Variants of a minibinder against a Lachnospiraceae protein

The target is a 4'-phosphopantetheinyl transferase domain-containing protein from Lachnospiraceae.

Target sequence: MMEKKEGIAVYIYRMQDKRDDKSQSPLFLSRAAARYAFGEGGEGPSKEASFRVEKGLRGKPYFPEYPWLHFSISHSGDFWACAMAAQEVGLDLQQHTKGRREHISKRFFHPLENEYLKKNNYRDFFDVWAAKESYVKFTGSGIGEDFGGFSAASEDGLAKEINGIQLRSIPFSPDYSLCLCAKEIQNVSLYYENA

Starting binder, our first reference: MISPDDRQMAKDLRRAVRYEYDRIFGLEALRPGNEDLFRAFLARLRGELDQYSDDFKPIALAVFDELADGYLSYSDFDDN

Modelled complex:
């Protein structure tokens, strides 16, 4: 029986120069894509420089030469991250920063999210934000999505599912929130590298 | 001066504003040539600024000005 590629892989790279993310992002993306697609670990070189990226109508990037390979990119603070999967995927990384966020959530978030955040003095603002962003990135369009019209939280905490789509908060650092969104999340591999 | 925390808050606000605009106006929001609609939306948000705290209001003003100037050439959707 042939093994199917079912897993979602999340790759996290530390950016060496935050001002030069334009040159680092294509390198990290090609490395992650090669590792996922060809199974080479750690030190495997990119099999080819043909992980060419195009953007759809709403700007979601994709690989036209590898339509089976889905990905989502996010960078925040010191890190660049992506998710790779054989299914549609959304990923968002948010550095925890100081400052009042209640004005953003009160104006732009769903009422249930605001109730949840108020209860914990907005401690979980970035967790809610990353969850909402990962879901929006999963759809790739923003059309029919209503950022204030869906809730990534309930009385009991962060939502594990929105409209049949699963969400998973991935702990990688206490100073960051990282959320993965996909139709089905069974196996997730996390690869963290100090660039 | 702009702190790293203030820069991140401005980034978060910019994305929230864009999502709200997209929510209200749908596909029309993404069409080229709708700059006046977006600027009118930003003007409405500027009218709400008296509800904001003193530490948030300057950040919000800077974001609204940046978005009004840069909308024509730019999509923020895929940066994250």
């Amino acid at each position: 029986m042939m093994e199917k590629k079912e897993g979602i892989a999340v790759y996290i790279y530390r950016m060496q120069d935050k001002r030069d993310d334009k040159s680092q992002s294509p390198l990290f993306l090609s490395r992650a894509a090669a590792r996922y697609a060809f199974g080479e670990g750690g030190e495997g070189p990119s099999k080819e420089a043909s992980f060419r990226v195009e953007k759809g109508l709403r700007g979601k990037p994709y690989f036209p030469e590898y339509p089976w390979l889905h990905f989502s990119i996010s960078h925040s603070g010191d890190f660049w991250a992506c998710a790779m999967a054989a299914q549609e995927v959304g990923l968002d990384l948010q550095q925890h920063t100081k400052g009042r966020r209640e004005h953003i959530s009160k104006r732009f978030f769903h009422p249930l999210e605001n109730e949840y955040l108020k209860k914990n003095n907005y401690r979980d603002f970035f967790d809610v934000w990353a969850a909402k962003e990962s879901y929006v990135k999963f759809t790739g369009s923003g059309i029919g999505e209503d950022f204030g019209g869906f809730s990534a939280a309930s009385e009991d905490g962060l939502a594990k599912e929105i409209n049949g789509i699963q969400l998973r908060s991935i702990p990688f650092s206490p100073d960051y929130s990282l959320c993965l969104c996909a139709k089905e999340i069974q196996n997730v591999s996390l690869y963290y590298e100090n660039a | 001066m702009i702190s790293p925390d203030d820069r991140q808050m401005a980034k978060d606000l910019r994305r929230a504003v864009r999502y709200e605009y997209d929510r209200i106006f749908g596909l029309e929001a993404l069409r080229p040539g709708n700059e006046d609609l977006f600027r009118a939306f930003l003007a409405r948000l500027r009218g709400e600024l008296d509800q904001y705290s003193d530490d948030f209001k300057p950040i919000a003003l800077a974001v609204f000005d940046e978005l009004a100037d840069g909308y024509l050439s730019y999509s923020d959707f895929d940066d994250n």

All structures here are modeled, and every effect on binding is a computed estimate that no experiment has tested.

1. Problem: Does the variant with leucine in place of Asp12, in the binder's first helix, lose affinity for the target? Solution: No, it is predicted to gain a great deal, and it becomes the reference. Asp12 forms a salt bridge with target Arg101, whereas leucine settles against target Phe125, Phe126 and Trp129. Covering this aromatic patch is probably worth more than the lost charge pair. Binder Asp55 also picks up a salt bridge to target Arg100.

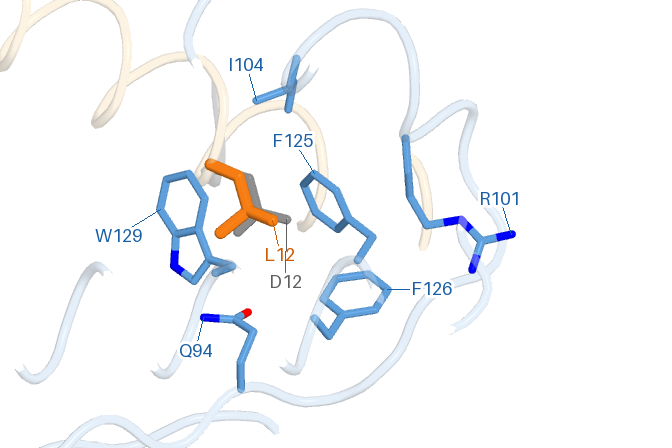
Leucine in place of Asp12, with the old side chain gray, the new one orange, and target residues, including Arg101, Phe125, Phe126 and Trp129, blue. Each close-up shows one of several predicted models, with close polar atoms joined by dashes; the text goes by what most predictions agree on, which may be fewer bonds.

2. Problem: What is your best estimate: do phenylalanine in place of Tyr19, methionine in place of Leu45 and glutamine in place of Ser53 strengthen, weaken or preserve binding? Solution: They preserve it, by this estimate, and the reference stays. Phe19 loses tyrosine's hydrogen bond to target Glu133 but keeps the ring against target Glu133, Val136 and Phe147. Met45 reaches target Phe108, while Gln53 gives up hydrogen bonding to target His103. Added packing may offset the polar losses.

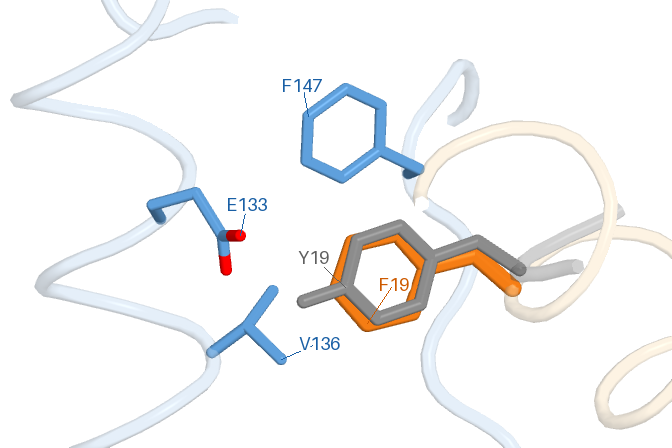
Phenylalanine in place of Tyr19, beside target Glu133, Val136 and Phe147.

3. Problem: Would swapping the reference for a variant with glutamate in place of Leu45, tyrosine in place of Glu48 and leucine in place of Ser53 improve our binder? Solution: No, a setback is predicted. In the binder's second helix, the salt bridge to target Arg107 moves from position 48 to 45, and Tyr48 rests against that arginine. Leu53 keeps the backbone hydrogen bond to target His103 but cannot make serine's side-chain bond. Either change could contribute.

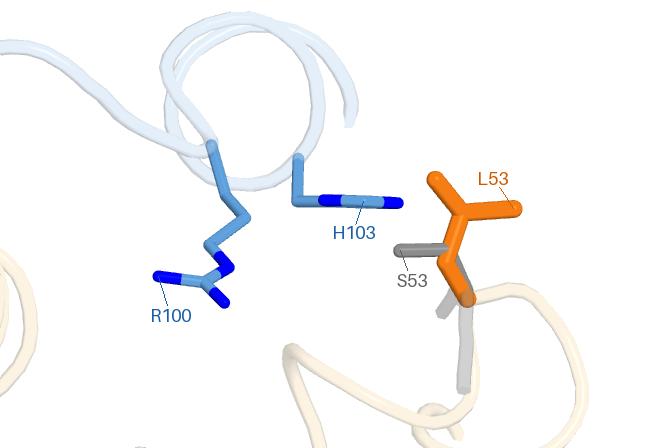
Leucine in place of Ser53, near target Arg100 and His103.

4. Problem: Choose one label for leucine in place of Tyr19, proline in place of Arg23 and alanine in place of Asp55: beneficial, detrimental or neutral. Solution: Detrimental, by a large predicted margin. Leu19 retains only target Phe147 among tyrosine's partners. Pro23 loses the salt bridge to target Asp146, and Ala55 the one to target Arg100. Proline may also strain the first helix, but the blame cannot be divided among these edits.

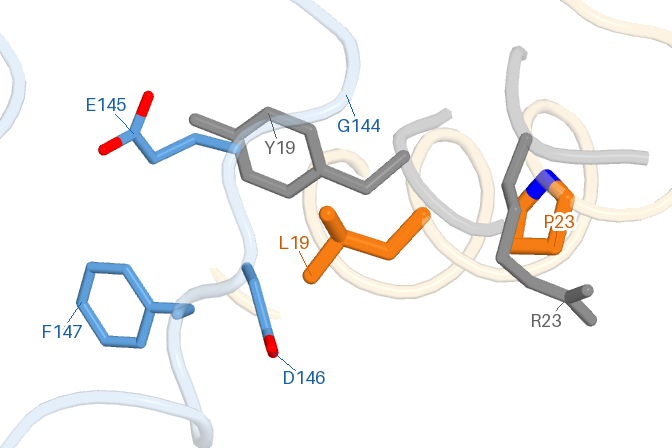
Leucine in place of Tyr19 and proline in place of Arg23, near target Asp146 and Phe147, with the old binder laid onto the new pose.

5. Problem: Does the variant with methionine in place of Val17, valine in place of Leu27 and serine in place of Phe56 lose affinity? Solution: Yes, the prediction is that affinity is lost. Met17 still meets target Phe108, and Val27 still meets target Ile143. Ser56, in the third helix, even adds a hydrogen bond to target His103. However, binder Met9 and Leu13 leave target Ile104, and binder Leu12 leaves target Phe126, so poorer nonpolar packing is a plausible cause.

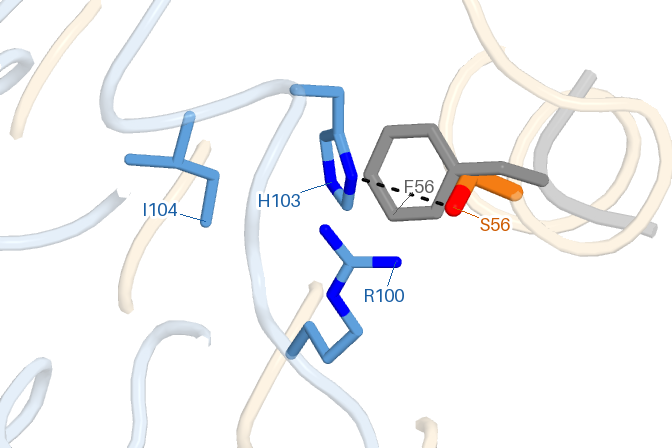
Serine in place of Phe56, with target Arg100, His103 and Ile104.

6. Problem: Would you estimate that proline in place of Leu27 strengthens, weakens or preserves binding? Solution: It preserves it, by this estimate, so we keep the reference. This loop position trades contact with target Ile143 for contact with target Arg58. Elsewhere, binder Met9 gains target Phe126 while binder Val17 loses target Phe108. The exchanges appear roughly to cancel.

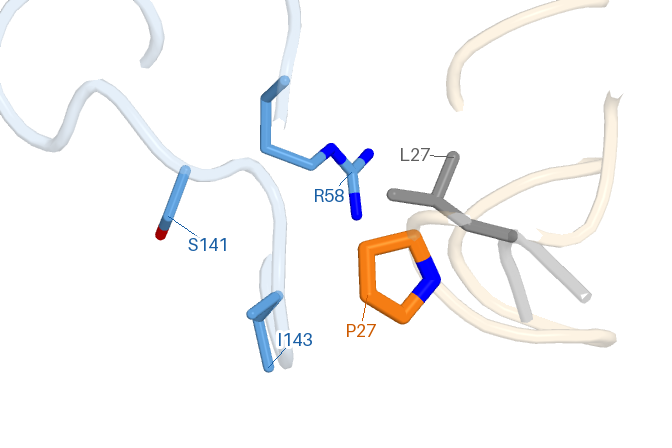
Proline in place of Leu27, with target Arg58, Ser141 and Ile143.

7. Problem: Would we improve on the reference by taking arginine in place of Lys11, leucine in place of Arg15 and leucine in place of Ser53? Solution: No, the computed result is a setback. Position 11 only grazes the target with either side chain. Leu15 still lies against target Trp129 but cannot form arginine's salt bridge with target Glu133, and Leu53 lets go of target His103. These polar losses probably matter, although neither is tested alone.

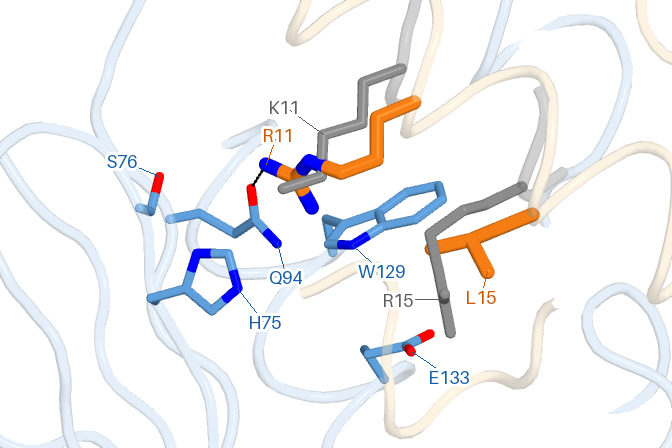
Leucine in place of Arg15 and arginine in place of Lys11, with target His75, Gln94, Trp129 and Glu133.

8. Problem: Which label fits asparagine in place of Gln8, asparagine in place of Tyr19 and tyrosine in place of Phe77: beneficial, detrimental or neutral? Solution: Beneficial in the prediction, and this variant becomes the reference. Asn8 stays against target Thr97 and adds hydrogen bonds to it and to target Gln94. Asn19 leaves target Glu133 and Val136, touches target Asp146 and bonds to the backbone of target Phe147. Tyr77 meets target Gly59, where the reference's phenylalanine has no lasting contact. The new hydrogen bonds may help, but the edits share the credit.

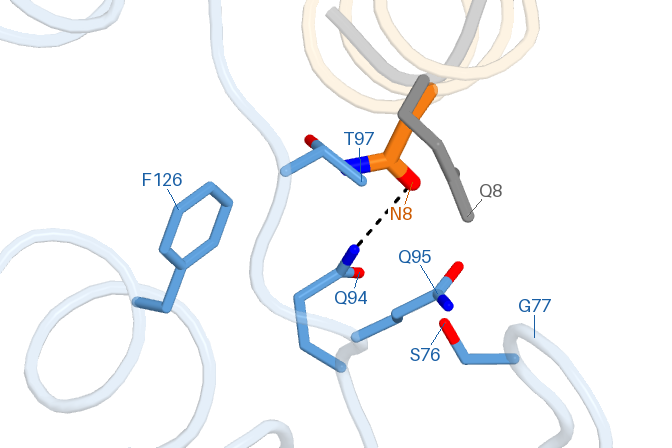
Asparagine in place of Gln8, near target Gln94, Thr97 and Phe126.

9. Problem: Is affinity lost with aspartate in place of Asn19, lysine in place of Glu20 and phenylalanine in place of Tyr77? Solution: Yes, a large loss is predicted. Lys20 abandons glutamate's salt bridge with target Arg107 and its contact with target Phe108, while Asp19 only brushes target Glu145, Asp146 and Phe147. Both edits plausibly bring like charges together. The binder shifts, and Phe77's broader contact, including target Lys60, Pro61 and Lys137, does not rescue the variant.

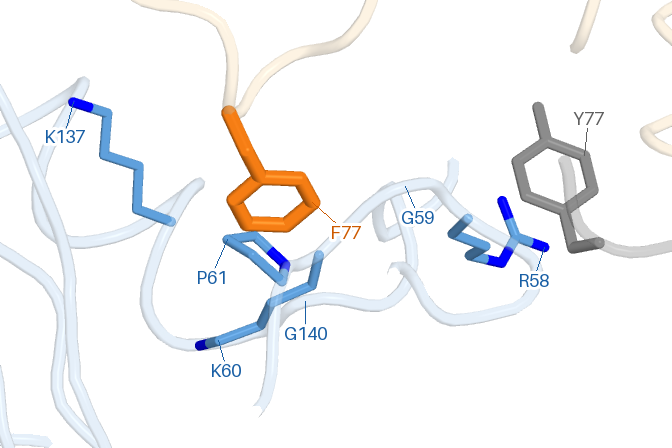
Phenylalanine in place of Tyr77, near target Gly59, Lys60, Pro61 and Lys137, with the old binder laid onto the new pose.

10. Problem: By your best estimate, is binding strengthened, weakened or preserved by histidine in place of Asn19, glutamate in place of Asp65 and proline in place of Ala68? Solution: Preserved, as computed, and the reference stands. His19 stays against target Phe147 but hydrogen bonds to target Glu133 instead. Binder positions 65 and 68, in the third helix, make no lasting target contact before or after. Binder Asn8 loses its hydrogen bonds, which the new contacts may offset.

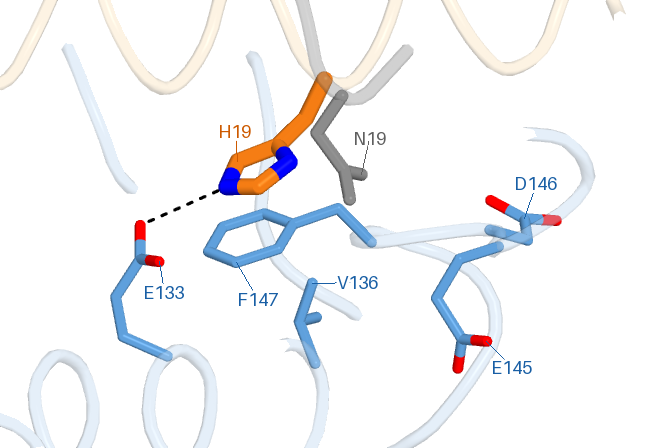
Histidine in place of Asn19, with target Glu133, Asp146 and Phe147.

11. Problem: Would swapping the present reference for its variant with proline in place of Leu27 improve our binder? Solution: No, it is a large predicted setback. In this reference Leu27 already lies against target Arg58, and proline scarcely reaches it. Binder Met9 also loses target Gly99 and Phe126, and binder Ala16 loses target Phe147. The same edit is neutral in variant 6, so its effect seems to depend on the surrounding sequence.

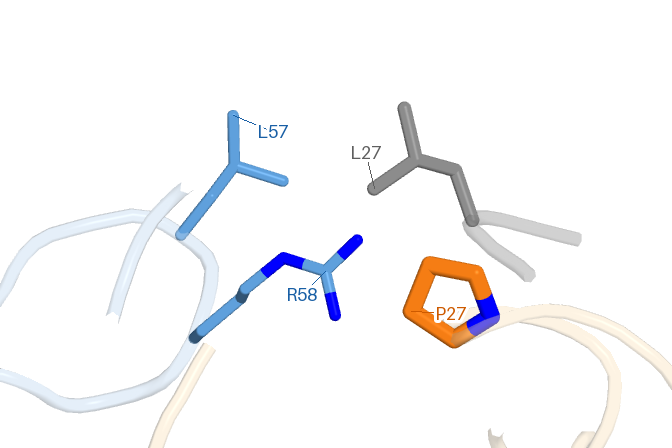
Proline in place of Leu27, beside target Leu57 and Arg58.

12. Problem: Choose one label for arginine in place of Met9: beneficial, detrimental or neutral. Solution: Strongly detrimental, according to the prediction. Met9, early in the first helix, fits against target Gly99, Arg101 and Phe126. The variant cannot be placed reliably on the target, so its contacts are unknown. A positive charge may be poorly tolerated between the target's arginine and aromatic ring.

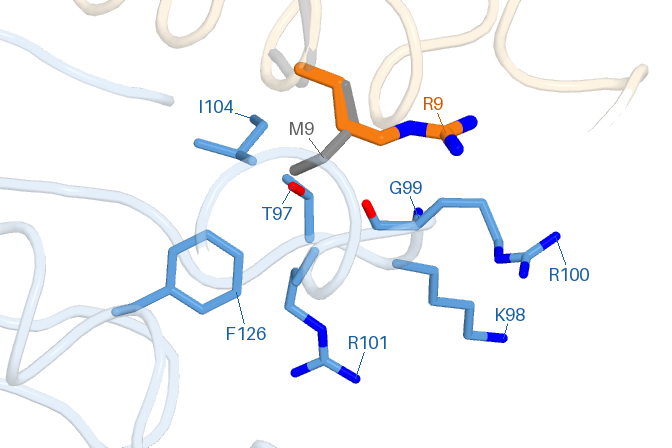
Arginine in place of Met9, with the variant laid onto the reference's pose near target Gly99, Arg101 and Phe126.

13. Problem: Does the variant with glutamate in place of Met9 lose affinity? Solution: Yes, predicted affinity falls sharply. Glu9 forms a salt bridge with target Arg100 and a hydrogen bond to its backbone, but leaves target Arg101 and Phe126. The binder shifts, and its Asn8 loses the hydrogen bonds to target Gln94 and Thr97. Since both charges fare badly, this site probably favors methionine's flexible, nonpolar chain.

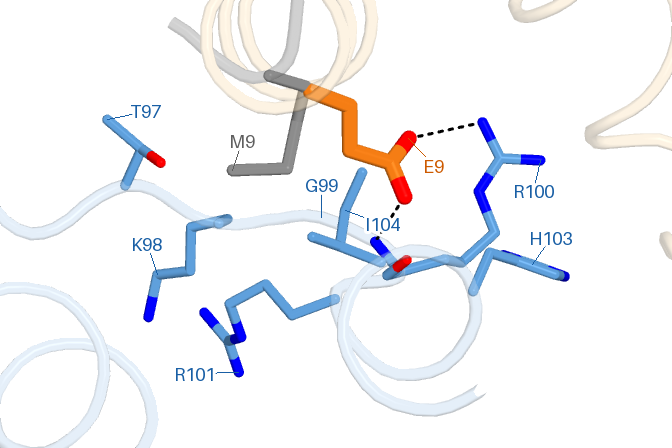
Glutamate in place of Met9, with target Gly99, Arg100 and Arg101.

14. Problem: Could you estimate whether aspartate in place of Glu20 strengthens, weakens or preserves binding? Solution: It weakens it greatly, by this estimate. The shorter acid keeps both the salt bridge to target Arg107 and the contact with target Phe108, so local contacts do not explain the result. Farther along the helix, binder Met9 loses target Phe126 and binder Leu12 loses target Phe125. Perhaps the shorter reach forces small adjustments there.

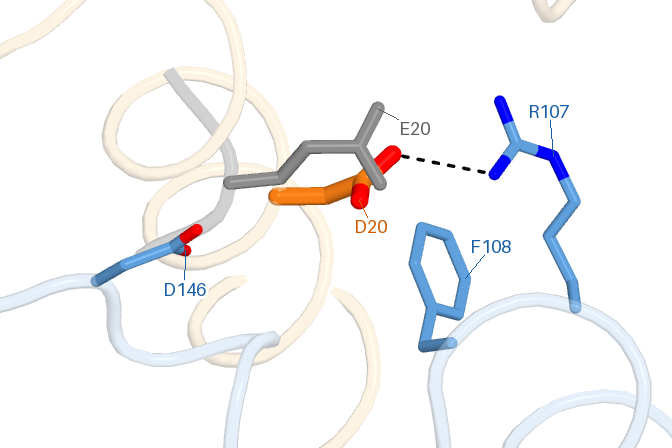
Aspartate in place of Glu20, with target Arg107, Phe108 and Asp146.

15. Problem: Would a variant with tyrosine in place of Asn19, arginine in place of Asp22 and proline in place of Leu27 improve on the reference? Solution: Yes, an improvement is predicted, and all three edits are kept. Tyr19 trades asparagine's bond to the backbone of target Phe147 for one to target Glu133, and lies against target Glu133, Val136 and Phe147. Position 22 has no lasting target contact either way. Pro27 only skims target Arg58, but neighboring binder Glu28 now forms a salt bridge with it. That bridge may help accommodate proline here, although the edits' contributions cannot be separated.

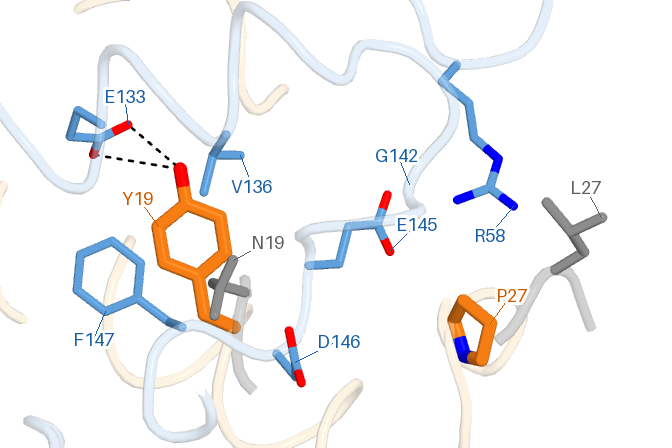
Tyrosine in place of Asn19 and proline in place of Leu27, with target Arg58, Glu133, Val136 and Phe147.

Variant 15 is the best overall and is predicted to bind far better than the start. It carries Leu12 from variant 1, Asn8 and Tyr77 from variant 8, and its own Arg22 and Pro27, with position 19 back at the starting tyrosine.

Final sequence: MISPDDRNMAKLLRRAVRYEYRRIFGPEALRPGNEDLFRAFLARLRGELDQYSDDFKPIALAVFDELADGYLSYSDYDDN

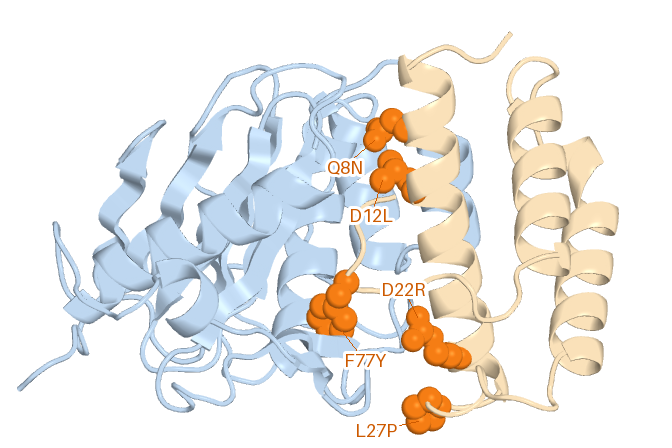
The whole final complex, with the target pale blue, the binder pale orange and the side chains that differ from the start as orange spheres.

What, then, does this target want? The predictions favor a first helix with a nonpolar face, in which binder Met9, Leu12, Leu13, Ala16 and Val17 cover target Ile104, Phe108, Phe125, Phe126 and Trp129. Single edits give the firmest lessons: prefer leucine to aspartate at binder position 12, methionine to a charged residue at 9, and glutamate to the shorter aspartate at 20, opposite target Arg107.

Around that face, the predictions favor matched polar partners, although this evidence comes from combined edits. Binder Arg15 pairs with target Glu133, binder Glu48 with target Arg107, binder Asp55 with target Arg100, binder Ser53 with target His103, and binder Asn8 with target Gln94 and Thr97. Binder position 19 accepts an aromatic ring or asparagine, while leucine and aspartate appear there only in much poorer variants. The predictions argue against stripping away these salt bridges or reversing their charges, and against assuming that proline at binder position 27 behaves alike in every sequence.